# Reading a Nanobody Interface Through Its Edits

## The starting design

The target is a Core-binding (CB) domain-containing protein from Bacillota. The binder is a nanobody of 116 residues, and each chain is numbered sequentially as shown.

Target sequence: MQSKPLTKLLEELEQELMRLGYTEGSLKFYRRRWKMLLDFAKSRGENYFSEQLGIDFVEKHFNILEKDFDKTLSQKDTQELRVIRMVGDFQLHHSVLRRYYKCLYPL

Starting nanobody: QVQLQESGGGLVQAGGSLRLSCAASGNIDVSYIVGWYRQAPGKEREFVAGILSNSIKYADSVKGRFTISRDNAKNTVYLQMNSLKPEDTAVYYCAALELYTAERYWGQGTQVTVSS

A model of the two together, with the target as the first chain:
């Protein structure tokens, strides 16, 4: 009962990314992924985020188990996992590391 | 840190069954891929089965005979091996990969010997 629905959680997360100064390009990237996550949750009849929902979403769409188990994770796969980790961190702590976006591409 | 301990290996006749267990000493949650590899004498280590959250993958050579499962309350992953063949003889290793950190962990292995 005390958990926020995924739709509300993602709305609040978007507002926090905007407050932290994320660019419009970055916000478009996250909005696209969050729409996919919402559609995935709906297809399973789930209204709330859980770490299991997030990992299942990444596995369904990016096939992590089949390609990455005994090899180094690709930067693309790492980026997709970080999207889910950000949602989970926000659900638990109501916080996002502002510099997290810059650290995704340490070039 | 995660430490992995395999058990359940042994000697069994062809057609028999064994159940391997992989007990973890740290929290293994849904962000871990946990799986089984095996290495026969003179061969490279090969993938047998893996589990990630609700997703499971098997090597073709074991499909229909082996079943991987996970008990989160016991922090343990199992490999039920049925219809065993002499070619299943190997040291079986449990392995885990934490997806967010890319840290990998290996057990010490347990011997499975299938006699004809």

All three CDRs of the nanobody meet the target. In CDR1, V30 packs on target E51 and Q52, I33 packs on L65 and F69, and D29 sits close to E51, which carries the same charge. In CDR2, L52 packs on I55, E59 and L65, S53 and N54 hydrogen-bond to D56, S55 packs on E59, and K57 reaches L65 and E66. In CDR3, L99 packs on I64 and L81, Y100 on L81 and R85, and R104 hydrogen-bonds to the backbone of D68, F69 and K71. Framework residues Y37 and F47 pack on F69.

Every structure and every ranking here comes from computation; nothing has been measured. Each variant is compared with the template, the best design so far. A variant that ranks better becomes the new template with all its edits; otherwise the template stands.

## The rim around E51, D56 and D70

Problem: The variant carries V to A at position 30 (CDR1), S to T at position 55 (CDR2) and R to L at position 104 (CDR3). How does it compare with the template?

Solution: It ranks far worse. The model no longer finds a placement it trusts, so no new contacts can be read. In the template, V30 packs on E51 and Q52, S55 on E59, and R104 on D70 and K71 while hydrogen-bonding to target backbone. Leucine cannot make R104's polar contacts, a likely part of the loss.

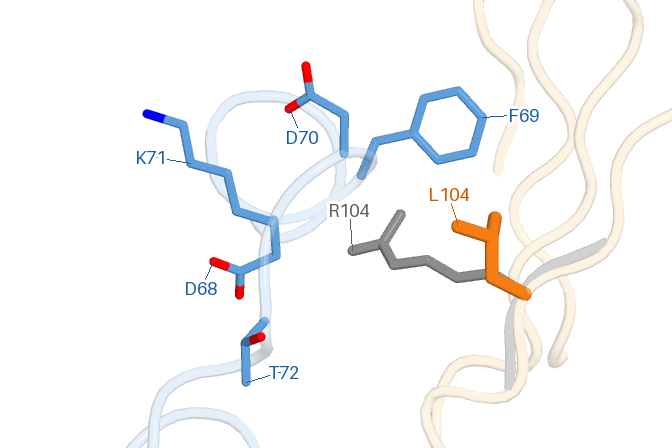
R to L at position 104, laid onto the earlier design's pose, near target D68, F69, D70 and K71; old side chain gray, new one orange, target residues blue. The close-ups each come from a single predicted structure, whose polar contacts are dashed; the text goes by what most predictions agree on, which may be fewer bonds.

Problem: Now V to Y at position 30, S to Q at position 31 and Y to A at position 100 are combined. Does the CDR1 and CDR3 contact survive?

Solution: The variant is predicted to destabilize the complex strongly, and its pose is not trustworthy. Y100 had packed on L81 and R85, while S31 only grazed E51 and I55. Alanine is far smaller than tyrosine, so lost packing at position 100 probably contributes, but the three edits cannot be separated.

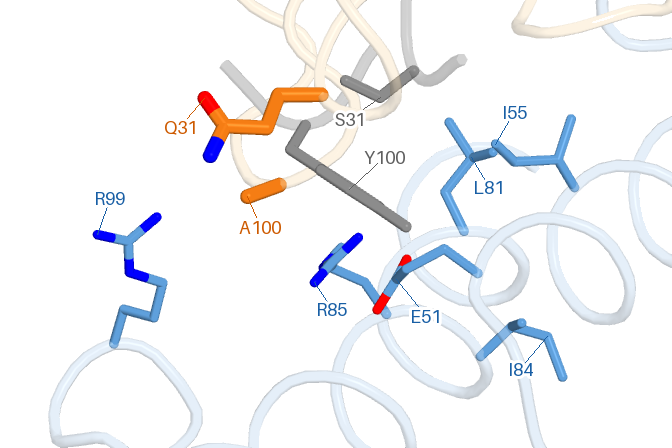
Y to A at position 100 and S to Q at position 31, near target E51, I55, L81 and R85.

Problem: What happens with D to F at position 29, K to E at position 57 and Y to T at position 100?

Solution: This variant underperforms the template in silico by a wide margin, again without a reliable pose. K57 had packed on L65 and E66 and hydrogen-bonded to the backbone of E66. Glutamate there would bring a negative charge towards acidic E66, which plausibly hurts. The edit at position 29 removes D29's like charge near E51, yet no benefit shows.

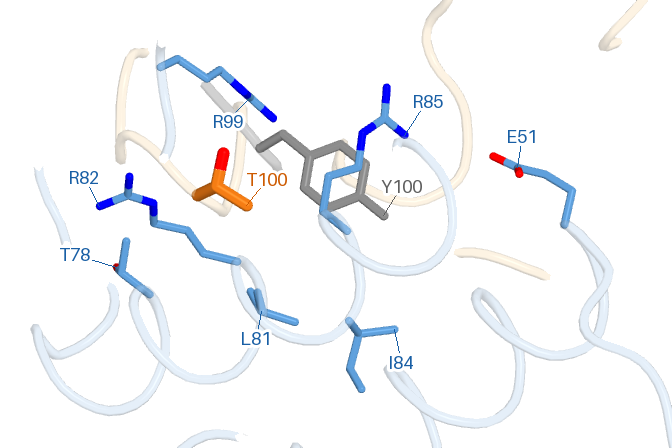
Y to T at position 100, near target E51, L81, I84 and R85.

Problem: Next, N to Y at position 54, S to T at position 55 and Y to Q at position 100. Can CDR2 take a larger side chain beside D56?

Solution: Predicted binding diminishes greatly, and the model offers no dependable placement. N54 had hydrogen-bonded to Q52 and D56, S55 had packed on E59, and Y100 on L81 and R85. Glutamine lacks tyrosine's aromatic ring, which may cost packing at position 100; the role of Y54 stays unresolved.

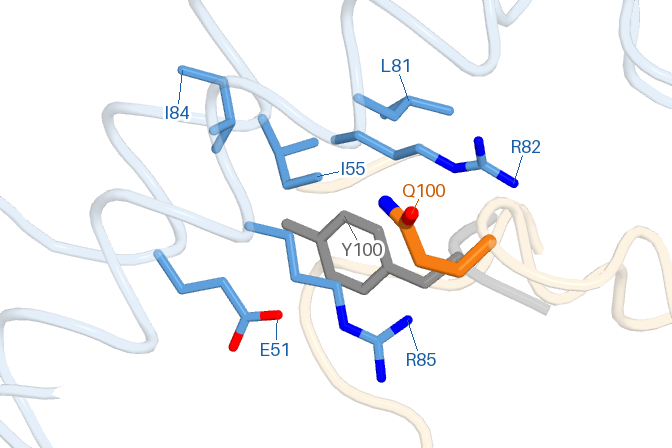
Y to Q at position 100, laid onto the earlier design's pose, near target E51, I55, L81 and R85.

Problem: V to R at position 30, S to T at position 53 and K to F at position 57 come together. Would a positive charge near E51 help?

Solution: Not in this company: the variant ranks far worse, with no pose to rely on. V30's packing on E51 and Q52, S53's hydrogen bond to D56 and K57's contacts with L65 and E66 are all put at risk. Arginine could in principle pair with E51, but the contacts do not explain which edit does the damage.

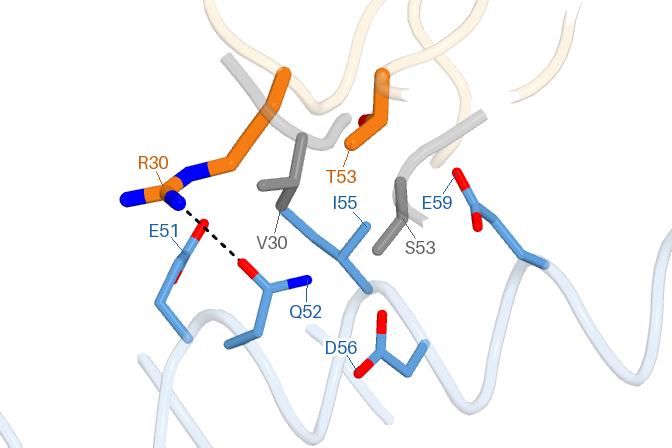
V to R at position 30 and S to T at position 53, near target E51, Q52, I55 and D56.

## The ground from L65 to F69

Problem: D to S at position 29, I to T at position 33 and N to G at position 54 are made at once. Does trading these side chains shift the balance?

Solution: Hardly at all; the variant ranks level with the template, which stays. T33 still packs on L65 and F69 and adds a hydrogen bond to D68. S29 has no steady contact, and G54 gives up the hydrogen bonds to Q52 and D56, while S53 gains one to Q52. The new polar contacts may offset the lost ones.

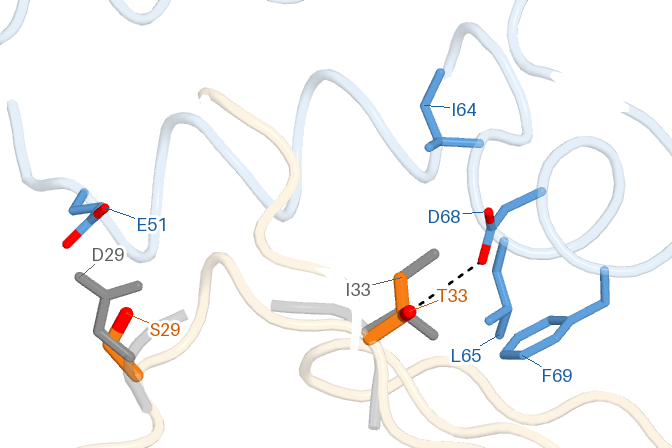
I to T at position 33 and D to S at position 29, near target E51, L65, D68 and F69.

Problem: The same I to T at position 33 returns, with I to Q at position 51 and K to L at position 57. What now?

Solution: The variant outperforms the template in silico, and all three edits carry forward. T33 keeps L65, loses F69 and hydrogen-bonds to D68. Q51 grazes L65 just as I51 did. L57 still packs on L65 and E66 but gives up K57's hydrogen bond. Nonpolar leucine suits L65, a possible reason, though no variant isolates it.

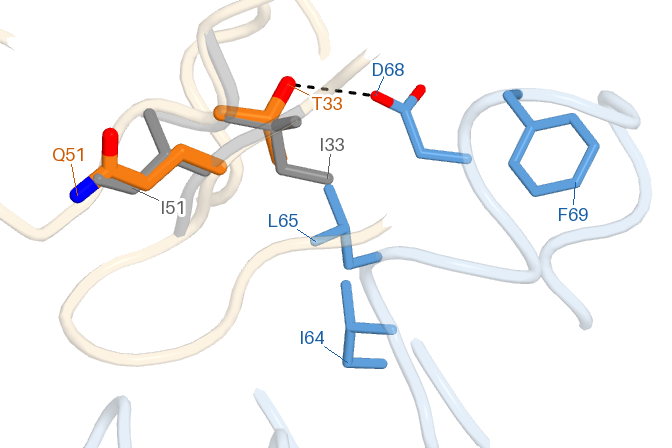
I to T at position 33 and I to Q at position 51, near target L65, D68 and F69.

Problem: With L57 in the template, S to Y at position 53 joins L to Y at position 57. Is there room for two tyrosines in CDR2?

Solution: The pair is predicted to destabilize the complex badly, and the pose loses its reliability. S53 had hydrogen-bonded to D56, and L57 had packed on L65 and E66. Both new side chains are much bulkier, so crowding is a reasonable suspicion, not a demonstrated cause.

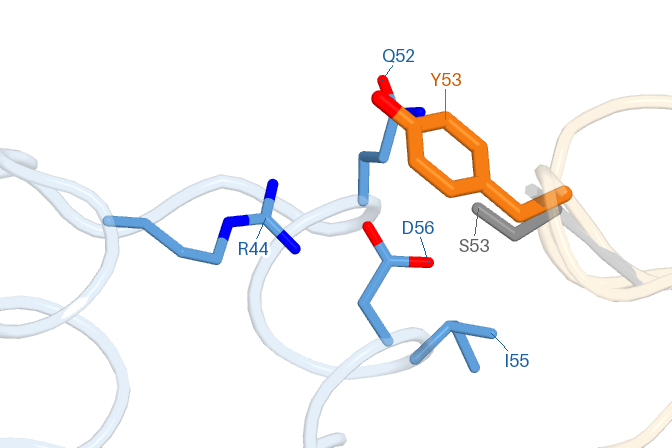
S to Y at position 53, laid onto the earlier design's pose, near target Q52, I55 and D56.

Problem: V to F at position 30, L to R at position 52 and L to E at position 99 test the nonpolar contacts. Do they tolerate charge?

Solution: The variant ranks far worse and has no dependable pose. L52 had packed on I55, E59, I64 and L65, and L99 on I64 and L81. Placing charged side chains against these largely nonpolar neighbours is a likely cost, although F30 changes too.

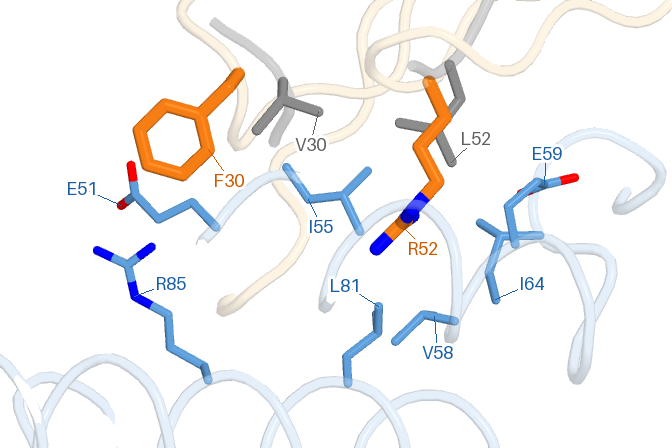
L to R at position 52 and V to F at position 30, near target E51, I55, E59 and I64.

Problem: How does the template respond to S to G at position 53, L to D at position 57 and Y to R at position 100?

Solution: Predicted binding falls steeply, with no placement to trust. Glycine has no side chain to replace S53's hydrogen bond to D56. D57 would face acidic E66, and R100 would face basic R85. Like charges in both places offer a plausible explanation, but their shares are unknown.

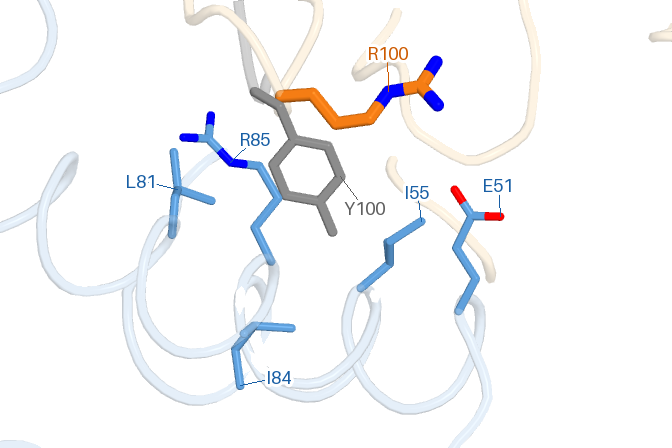
Y to R at position 100, near target E51, I55, L81 and R85.

Problem: Milder-looking edits follow: L to V at position 52, S to R at position 55 and Y to H at position 100. Is similarity enough?

Solution: It is not; the variant ranks far worse and its pose cannot be relied on. L52 had covered I55, E59, I64 and L65, and Y100 had packed on I55, L81 and R85. Valine is smaller than leucine, so reduced packing may matter, but R55 and H100 are equally open to blame.

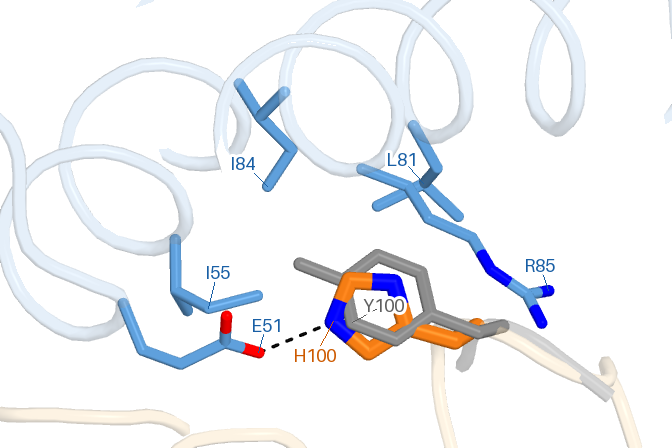
Y to H at position 100, near target E51, I55, L81 and R85.

## CDR3 between T78 and D68

Problem: I to T at position 56 (CDR2) is joined by A to L at position 102 (CDR3). Can a residue without steady contact gain a role?

Solution: The variant is predicted to stabilize the complex, and both edits enter the template. T56 touches L65 as lightly as I56 did. A102 had no steady target contact, whereas L102 packs on T78, and Y100 gains packing on I84. Leucine's larger nonpolar surface may help, though the edits were never separated.

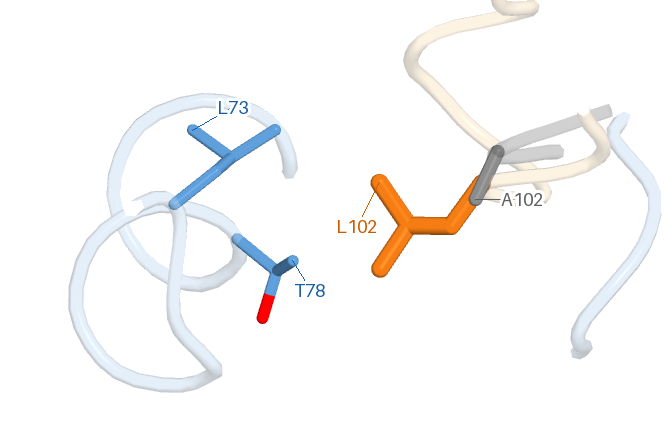
A to L at position 102, near target L73 and T78.

Problem: Q to S at position 51, S to T at position 53 and R to N at position 104 are tried. Which contacts persist?

Solution: The variant ranks worse. T53 keeps the hydrogen bond to D56 and adds packing on I55 and D56, while S51 still grazes L65. N104, however, loses R104's salt bridge with D68. Asparagine carries no charge, so that loss is a sensible suspect; N54's hydrogen bond to D56 and Y100's contact with I84 also disappear.

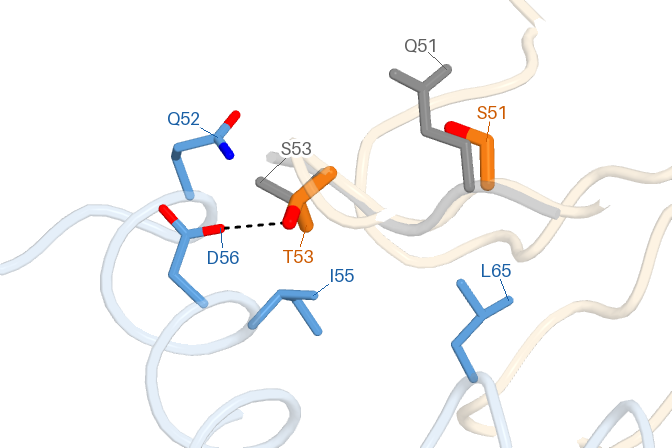
S to T at position 53 and Q to S at position 51, near target Q52, I55, D56 and L65.

## CDR1 and Y100 around E51, I55 and R85

Problem: S to N at position 31 and N to G at position 54 are paired. Does one compensate for the other?

Solution: The variant underperforms the template in silico. N31 gains packing on I55, and D29 no longer sits close to E51. Against that, G54 loses the hydrogen bond to D56, as expected without a side chain, and Y100 loses I84. The losses appear to outweigh the gains.

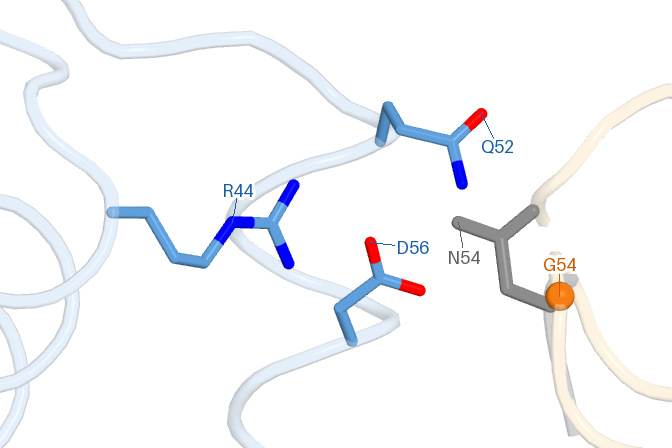
N to G at position 54, near target Q52 and D56.

Problem: Larger aromatics enter CDR2, with L to W at position 52 and L to Y at position 57, alongside Y to H at position 100. Does more surface mean a better fit?

Solution: The variant ranks far worse, and the pose shifts. W52 keeps I55, E59 and L65 but loses I64; Y57 trades E66 for F69. H100 loses the hydrogen bond to E51 and packing on L81 and I84. V30 also loses E51 and Q52. L102 gains L73, S74 and Q75, evidently without compensating.

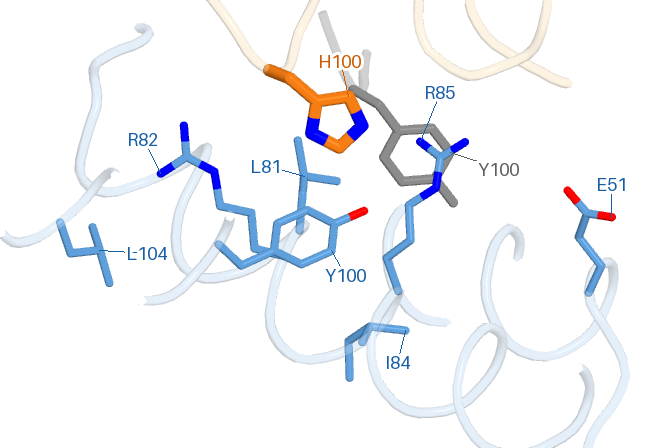
Y to H at position 100, near target E51, L81, I84 and R85.

Problem: Only two edits this time: V to N at position 30 and Y to M at position 100. Can methionine stand in for tyrosine?

Solution: The complex is predicted to be strongly destabilized. M100 packs only on R82, losing the hydrogen bond to E51 and packing on L81, I84 and R85. N30 merely brushes E51 and I55. Methionine lacks tyrosine's hydroxyl and ring, which fits the lost contacts, but N30 shares the blame.

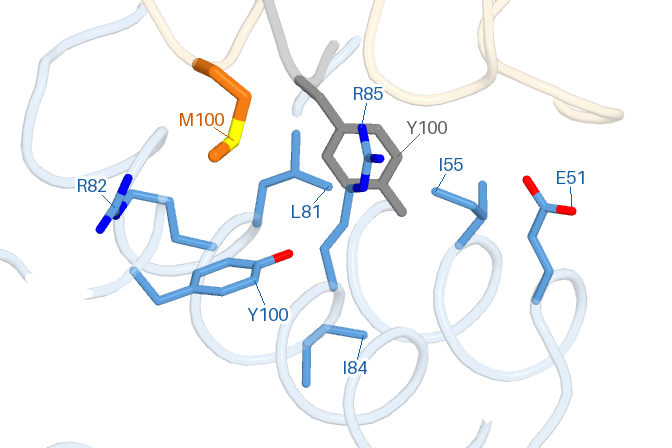
Y to M at position 100, near target E51, L81, I84 and R85.

Problem: V to N at position 34, G to S at position 50 and Y to W at position 100 are combined. Is another aromatic a fair substitute?

Solution: The variant ranks worse, though not drastically so. W100 keeps the hydrogen bond to E51 and packing on I84 and R85, but loses L81. The pose shifts: V30 loses E51 and Q52, and T33 swaps L65 for F69. New polar contacts, including S50 with the backbone of L65 and R45 with D70, seem not to make up for this.

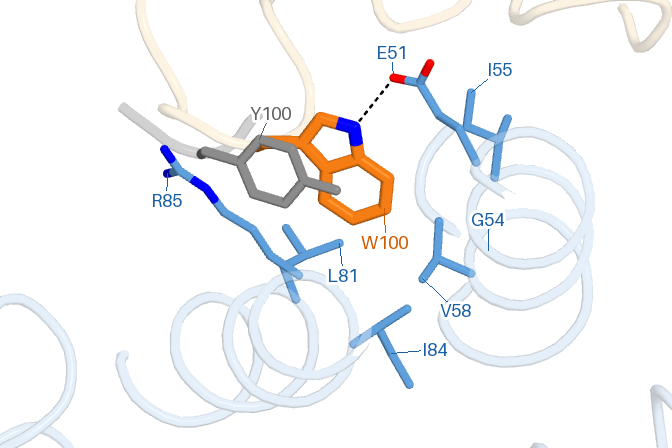
Y to W at position 100, near target E51, I55, L81 and R85.

Problem: Finally, S to N at position 31, Y to W at position 32 and V to W at position 34 rework CDR1. What does the template gain?

Solution: The variant is predicted to boost binding, and all three edits are kept. N31 packs on I55, where S31 only grazed it. Y100 adds packing on I55 and a backbone hydrogen bond to R85, while losing I84. W32 and W34 make no steady target contact, so the contacts do not reveal what they contribute.

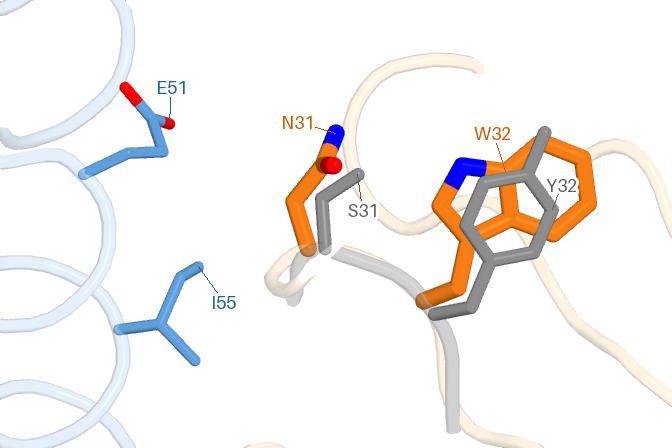
S to N at position 31 and Y to W at position 32, near target E51 and I55.

## The final complex

The last template is the best design overall and ranks far better than the start. It carries N31, W32, T33, W34, Q51, T56, L57 and L102.

Final nanobody: QVQLQESGGGLVQAGGSLRLSCAASGNIDVNWTWGWYRQAPGKEREFVAGQLSNSTLYADSVKGRFTISRDNAKNTVYLQMNSLKPEDTAVYYCAALELYTLERYWGQGTQVTVSS

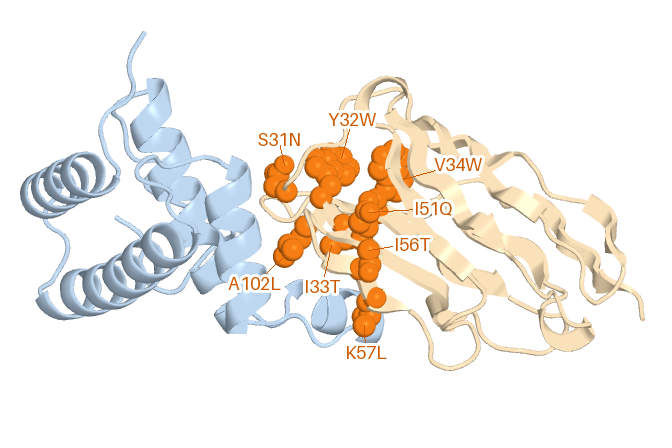
The whole final complex, with the target pale blue, the binder pale orange, and the side chains that differ from the start shown as orange spheres.

## What this target wants from a binder

The predictions favor a nonpolar core: binder L52 and L99 against target I55, I64 and L81, with L57 beside L65. All replacements tried at position 52 (R, V and W) sit in variants that rank worse, so leucine is the safer choice. Y100 deserves the same caution: A, T, Q, R, H, M and W all accompany losses, although always with other edits. Even tryptophan, which keeps the hydrogen bond to E51, falls short.

Around this core, the predictions favor polar partners for acidic residues: T33 and R104 for D68, and S53 and N54 for D56. Avoid acidic side chains at position 57, near E66. Keep V30 and S55, since every variant changing them ranks far worse, though none does so alone. Glycine at position 54 is less clear, being level once and worse once. N31 also appears on both sides, so its value depends on its company or remains hidden by it. L102 is favored, with the caveat that it arrived alongside T56.